User: My target is an anti-sigma factor antagonist from Streptomyces, possibly just one domain of it, and my binder is a nanobody.

Target: MGTHHVTFGLRHRTMGDTLLLLPRGELDAWADQELFPRIADLLDRPGDPALSGVVVDLGAVTFLDAGGLRLLVRLRNRTCLSGTELRLARTPAKVRRVLRLSRLERTFTFLDEPRSPCDKASGRGVPA

Starting nanobody: EVQLVESGGGLVQAGGSLRLSCVASGITSLSYNMAWYRQPPGNERDWVATIVGDFTYYADSVKGRFTVSRDNAKNTLYLQMNSLEPEDTATYYCWDGKRKIWGQGTLVTVSS

In silico complex, binder last:
């Protein structure tokens, strides 16, 4: 353990019944550990209106490995259980390729698809 | 009951511009998640643009040429379409992401 530079971040905005999540940088196991609890807290906040949708804007993500996949899968599973629609926006080609090679692409909804929540969700996670 | 009505479509020469409107009735405010789709003749409905609050997202094919916006006082969603090309010919539909409803569509024809 030493001093390490953080290579990821998260911005968010709640706009009515929609939560916008804007992660940035390298989404790995450290990002999963640090960001998921923060996102879960945002999802669990009582609100008026209650959340009906989450958009994850991946445009600033530069890298994603198995840890980053786990973050996305946990988010998908959490939103599916609550009936909240999750959509991915501005997914970089390299991230989309990782999703495809991991056989997870079809389990997510992208902004270019008019889909309902959870119609592809299976609950499969990346091994820890 | 909530209805979405698109207008502003028509025939335009390539390189021209059009502004589409989608007026929502039967509600007090537009949904935060609204979108435009289009259906070219004989093809499936394709995504064009989405607005989430004040964040906007575009299909690659329209990026830089189309702008989605909203006027909450008028319950109206807009699509400004510039530098139109023949492949933009389609029926354009407004979609409400919260209520999961479609408008009736407005036809845009771009001639060469």
């Amino acid at each position: 353990m030493g001093t390490h530079h953080v290579t990821f971040g998260l911005r968010h905005r709640t706009m009515g019944d929609t939560l916008l999540l804007l992660p940035r940088g390298e989404l790995d196991a450290w990002a999963d550990q640090e960001l998921f609890p923060r996102i879960a807290d945002l999802l669990d906040r009582p609100g008026d209106p209650a959340l009906s949708g989450v958009v994850v804007d991946l445009g600033a993500v530069t890298f994603l490995d198995a840890g980053g996949l786990r973050l996305l899968v946990r988010l998908r599973n959490r939103t599916c259980l609550s009936g909240t629609e999750l959509r991915l926006a501005r997914t970089p080609a390299k991230v989309r390729r990782v999703l495809r090679l991991s056989r997870l692409e079809r389990t997510f909804t992208f902004l270019d698809e008019p889909r309902s929540p959870c119609d592809k969700a299976s609950g499969r996670g990346v091994p820890a | 009951e909530v209805q979405l009505v698109e207008s502003g479509g028509g025939l335009v020469q390539a390189g021209g511009s059009l502004r589409l409107s989608c007026v929502a009735s039967g509600i007090t405010s537009l949904s935060y998640n609204m979108a435009w789709y289009r259906q070219p003749p004989g093809n499936e409905r394709d995504w064009v643009a989405t607005i989430v609050g004040d964040f906007t997202y575009y299909a690659d094919s329209v990026k830089g040429r189309f702008t989605v916006s909203r006027d909450n006082a008028k319950n109206t969603l807009y699509l400004q379409m510039n530098s139109l090309e023949p492949e933009d010919t389609a029926t354009y539909y407004c979609w409400d992401g919260k209520r999961k409803i479609w408008g009736q569509g407005t036809l845009v024809t771009v001639s060469s």

What is the site like?

Reply: It is a surface of strands and loops. The target's M15, L20, V55 and L111 offer nonpolar side chains, with charged residues such as R13, D17, D57, E85 and R87 around them. Numbering runs sequentially along each chain, without an antibody scheme. All structures and binding effects here come from computation, not measurement.

User: The first round is F55S in CDR2, where the binder's phenylalanine rests against the target's R13, M15 and L20. What does it do to the interaction?

Reply: It is predicted to loosen it, and no reliable pose emerges. Serine is probably too small and polar to cover that patch.

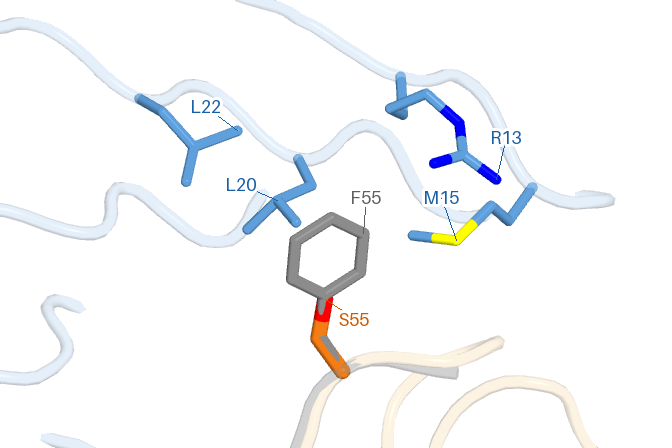
F55S laid onto the earlier pose near target R13, M15, L20 and L22, with the old side chain gray, the new one orange and target residues blue. Dashes in these pictures mark polar contacts in a single prediction; the description keeps to bonds found in a majority of the models.

User: The binder's Y57, also in CDR2, hydrogen-bonds to the target's D57 and lies against it, A89, R90 and L111. How is binding affected by Y57Q?

Reply: Negatively, in the prediction, with the binder's placement uncertain. Glutamine can hydrogen-bond, but lacks the broad ring that seems to span these residues.

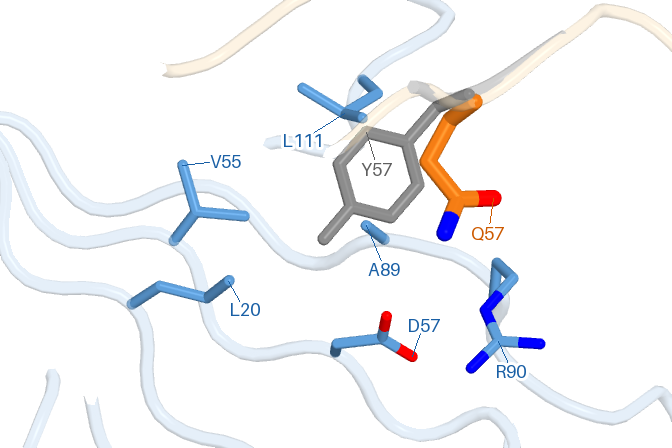
Y57Q overlaid on the earlier pose, near target D57, A89, R90 and L111.

User: Could Y57K, replacing that same tyrosine, give a tighter hold?

Reply: No, a looser hold is expected, and no pose is dependable. Lysine might pair with the target's D57, but it also loses the ring and brings positive charge near the target's R90.

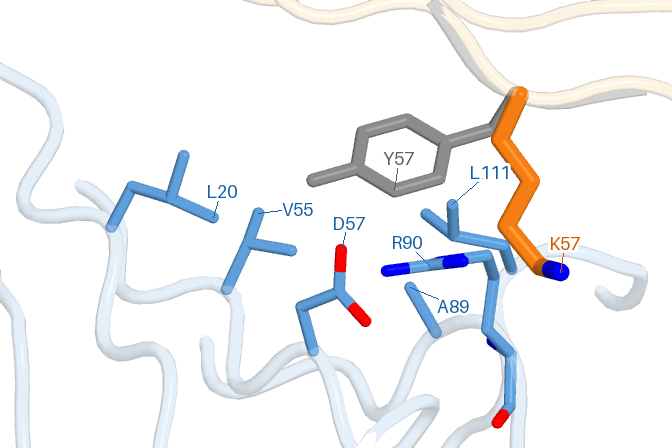
Y57K overlaid on the earlier pose, near target D57, A89, R90 and L111.

User: This round combines G53L in CDR2 with K98R in CDR3. The glycine grazes the target's M15, and the lysine forms a salt bridge with its D17. Is the variant better, worse or the same as the best design so far?

Reply: Worse, as modelled, without a convincing pose. Leucine could crowd the CDR2 turn, or arginine could fit less well, but the two effects cannot be separated.

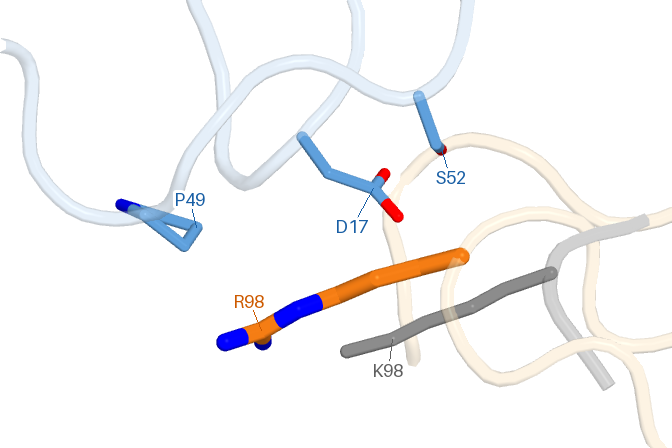
K98R beside target D17, P49 and S52.

User: The binder's D54 in CDR2 makes a salt bridge with the target's R13. Classify binding after D54S as increased, decreased or unchanged.

Reply: Decreased, by prediction, and the complex is poorly defined. Serine lacks the negative charge that probably secures this loop to the arginine.

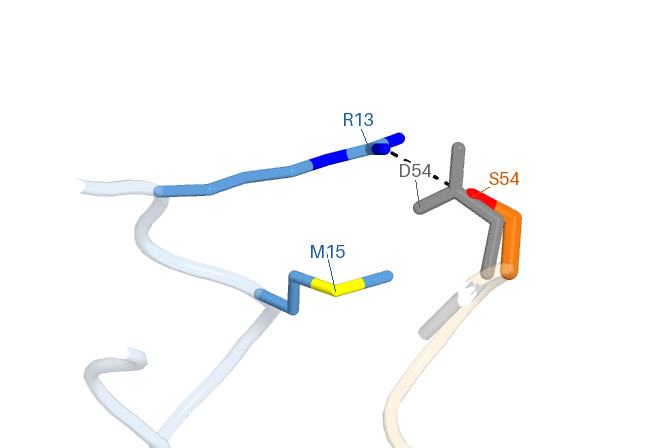
D54S beside target R13 and M15.

User: Does D54Q, at that same salt bridge, favour binding or disfavour it?

Reply: It is computed to disfavour it, again with no trustworthy pose. Both short and long neutral replacements fall behind, suggesting that the charge matters.

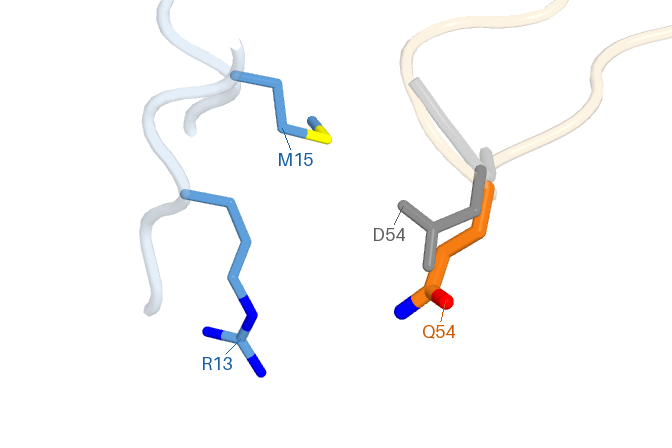
D54Q beside target R13 and M15.

User: Y57E replaces the binder's tyrosine between the target's D57 and R90. What happens to the interaction?

Reply: It is expected to loosen, with no clear placement. Besides losing the ring, the binder may suffer repulsion from the target's D57.

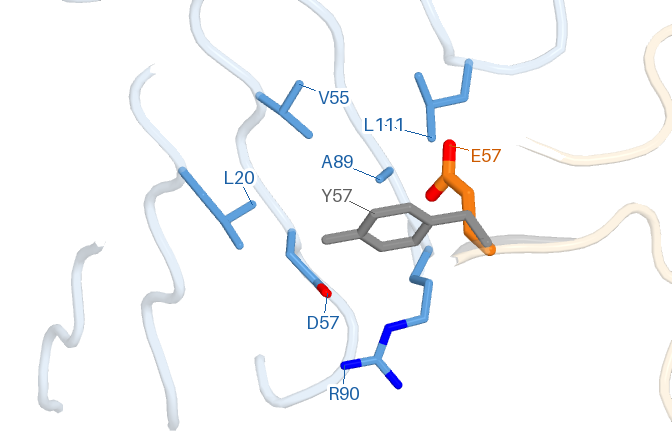
Y57E overlaid on the earlier pose, near target D57, A89, R90 and L111.

User: Y57H puts a different ring against those residues. How is binding affected?

Reply: Negatively, as computed, and the pose is uncertain. Histidine may be too short to reproduce both tyrosine's hydrogen bond and its packing. The starting sequence remains the best design so far.

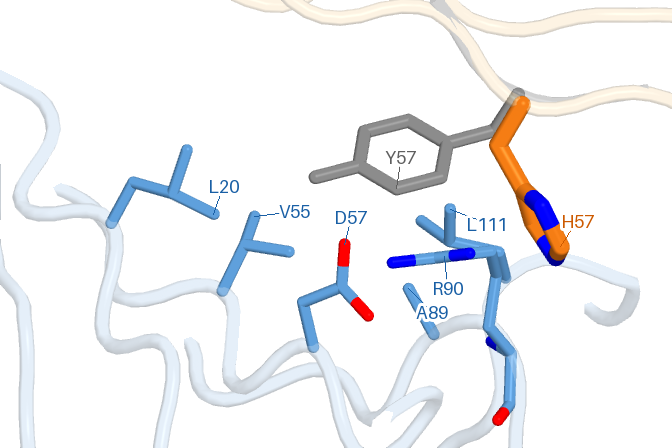
Y57H overlaid on the earlier pose, near target D57, A89, R90 and L111.

User: The binder's G97 in CDR3 only brushes the target's E85. Could G97Q give a tighter hold?

Reply: Yes, a tighter hold is predicted. Glutamine hydrogen-bonds to the target's E85 and lies along its R87. A neutral amide plausibly suits these oppositely charged neighbours, adding contact where glycine has no side chain. G97Q carries forward.

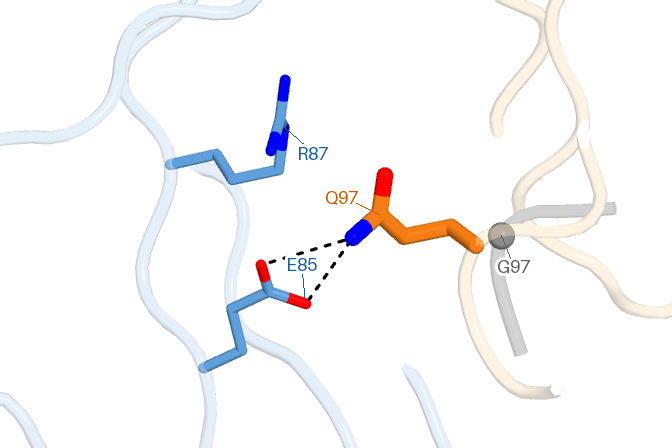
G97Q beside target E85 and R87.

User: The binder's T50 in CDR2 sits against the target's L111. Is T50V better, worse or the same as the best design so far?

Reply: Worse, in the model. Valine still meets that leucine, but the salt bridges from binder D54 to target R13 and binder K98 to target D17 disappear. Swapping a hydroxyl for a methyl may shift the fit, though the local contact does not explain how.

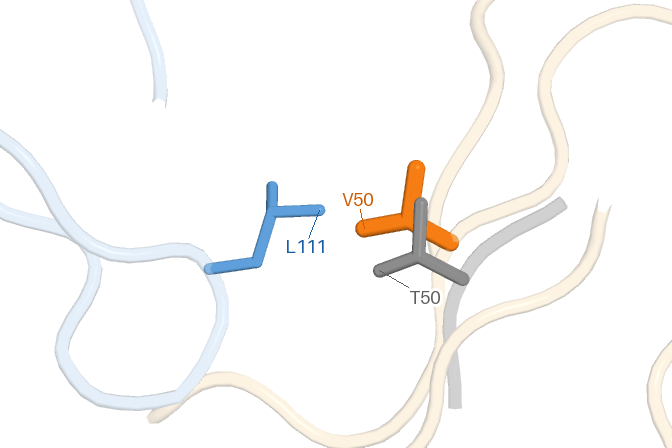
T50V beside target L111.

User: G53D replaces the binder's glycine at the edge of the target's M15. How would you classify its effect on binding?

Reply: Predicted binding is decreased. Aspartate gains a salt bridge to the target's R13 and contacts M15, but the binder's F55 loses that methionine. A side chain here may disturb the turn, costing more than the new bridge provides.

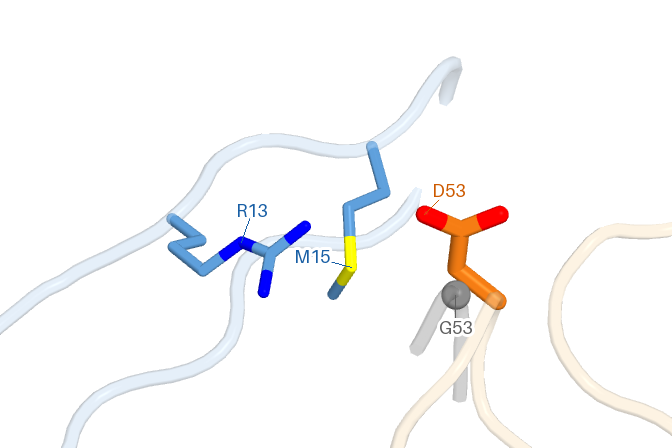
G53D beside target R13 and M15.

User: The binder's N33 in CDR1 scarcely reaches the target's T18 and V55. Does N33Y favour binding or disfavour it?

Reply: It favours it, according to the prediction. Tyrosine settles against the target's V55, R87 and L111, probably filling unused space. The binder's Q97 also gains a hydrogen bond to the backbone of target S52. Binder F55 loses target M15 here too, so that loss alone need not be decisive. N33Y joins G97Q.

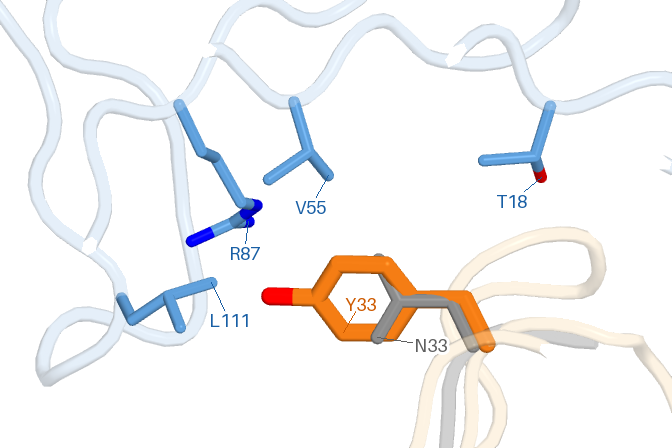
N33Y among target T18, V55, R87 and L111.

User: This round pairs Y32G with Y33Q in CDR1. The binder's Y32 leans on the target's M15 and G16, and Y33 on its V55, R87 and L111. What do they do to the interaction?

Reply: They are predicted to tighten it greatly. The backbone of G32 hydrogen-bonds to the target's D17, while Q33 contacts the target's T18 and V55 and hydrogen-bonds to R87. Elsewhere, binder Y37 bonds to the backbone of target D112, binder V52 meets target V55, and binder F55 regains target M15. Binder W47 loses target L111, and Q97 loses its bond to target S52.

Removing two bulky rings may let the loop sit closer, but neither mutation can take the credit alone. Both are kept.

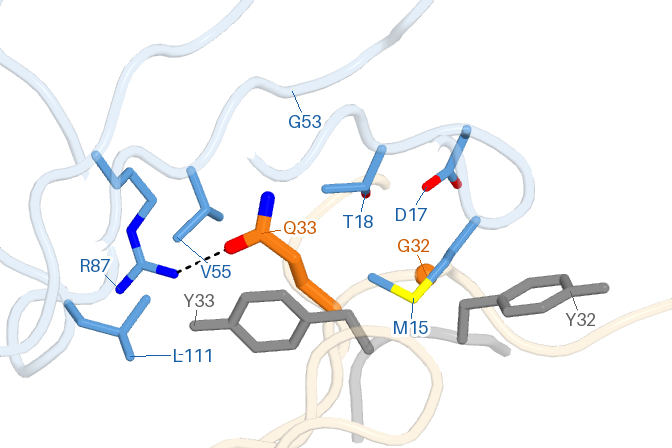
Y32G and Y33Q near target M15, D17, T18, V55, R87 and L111.

User: In this new background, the binder's Y57 still bonds to the target's D57 and touches A89, R90 and L111. How is binding affected by Y57H now?

Reply: Very negatively, as modelled, with no credible pose. The gains elsewhere apparently cannot replace tyrosine's reach and packing.

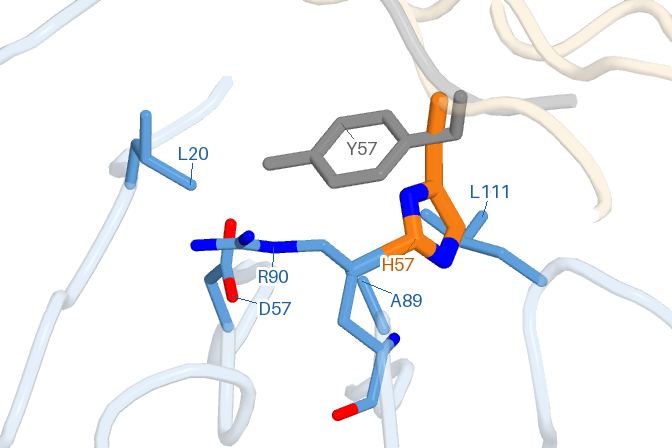
Y57H near target D57, A89, R90 and L111.

User: The binder's F55 now covers the target's R13, M15, L20 and L22. Could F55P give a tighter hold?

Reply: No, the computed hold is looser. Proline keeps only the target's M15. Like serine, it probably cannot span the patch, and it also constrains the backbone.

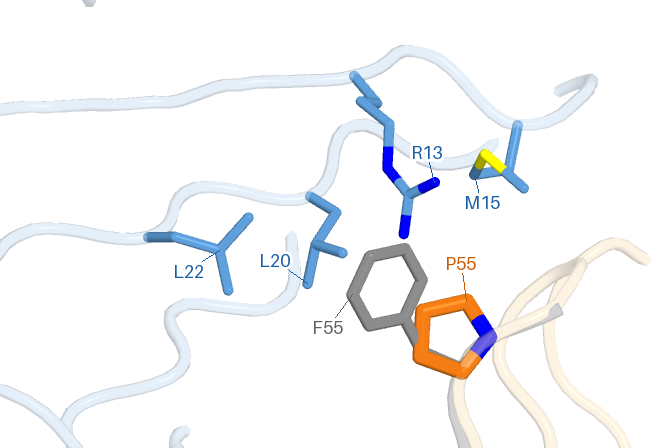
F55P beside target R13, M15, L20 and L22.

User: T50M changes the binder's threonine against the target's L111. Is it better, worse or the same as the best design so far?

Reply: Worse, by prediction. Methionine keeps that contact and binder W47 regains it, but hydrogen bonds from binder Q33 to target R87 and binder Y37 to target D112 are lost. As with valine, a more hydrophobic residue seems to unsettle polar contacts elsewhere.

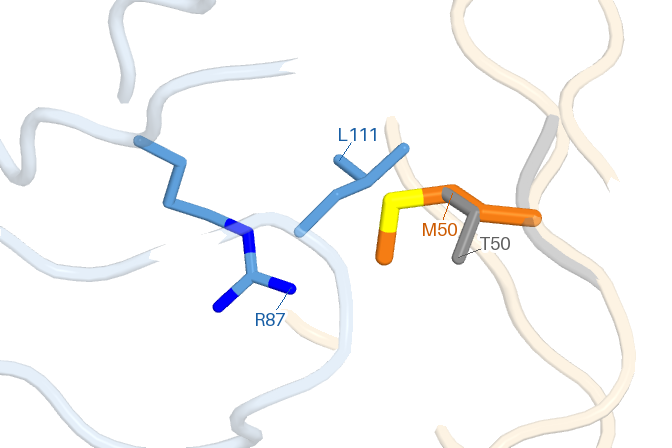
T50M beside target R87 and L111.

User: The binder's Q33 touches the target's T18 and V55 and hydrogen-bonds to its R87. Classify the effect of Q33L on binding.

Reply: Sharply decreased, in the prediction. Leucine only skims the target's T18, V55, R87 and L111. Hydrogen bonds from binder G32 to target D17 and binder Q97 to target E85 vanish. Binder V52 slips from target V55 to T18, though W47 regains target L111. Glutamine's amide, which leucine lacks, probably helps hold the surrounding network in place.

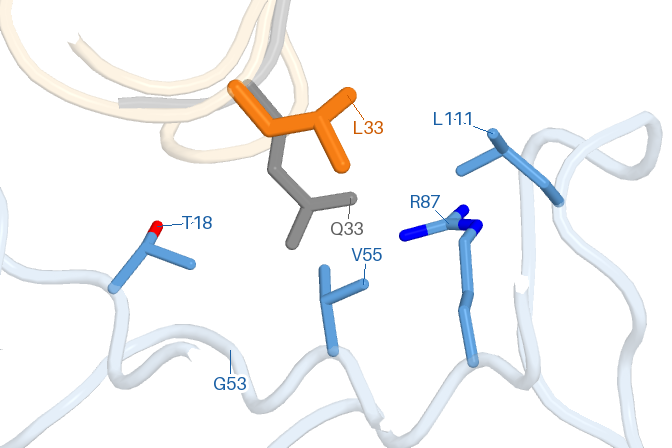
Q33L among target T18, V55, R87 and L111.

User: Which design is best overall?

Reply: The one carrying Y32G, N33Q and G97Q relative to the start. Its predicted binding is far better, and its modelled interface is well defined.

Final nanobody: EVQLVESGGGLVQAGGSLRLSCVASGITSLSGQMAWYRQPPGNERDWVATIVGDFTYYADSVKGRFTVSRDNAKNTLYLQMNSLEPEDTATYYCWDQKRKIWGQGTLVTVSS

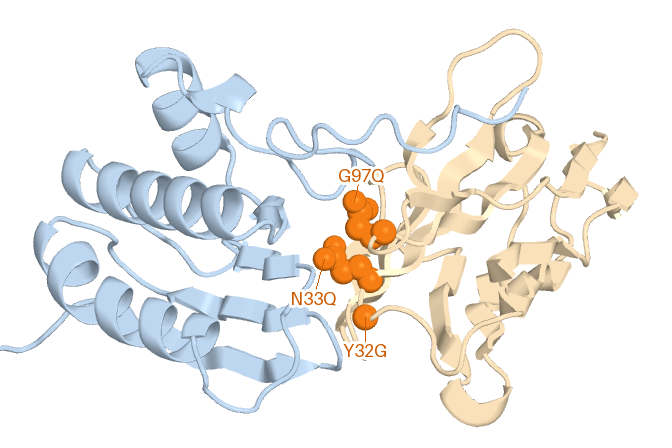
The final complex, with the target pale blue, the binder pale orange and side chains that differ from the start as orange spheres.

User: What does this target want from a binder?

Reply: The predictions favour three anchors in the binder's CDR2: an acid at 54 for the target's R13, a large hydrophobic ring at 55 over its M15, L20 and L22, and tyrosine at 57 for its D57 and neighbours. They also favour binder glutamines at 33 and 97, which bond to the target's R87, with Q97 also reaching E85 and the backbone of P114. Glycine at binder 32 suits the target's D17, though it appears only together with glutamine at 33.

Around these, the binder's K100 pairs with target E85, K98 rests on target D17 and S52, and Y37, W95 and W102 gather around target P114, mostly untested by mutation.

In the binder, the predictions argue against shrinking 55, replacing tyrosine 57, neutralising 54, or putting leucine at 33. They prefer threonine to greasier residues at 50, and glycine at 53, where even an extra salt bridge does not pay.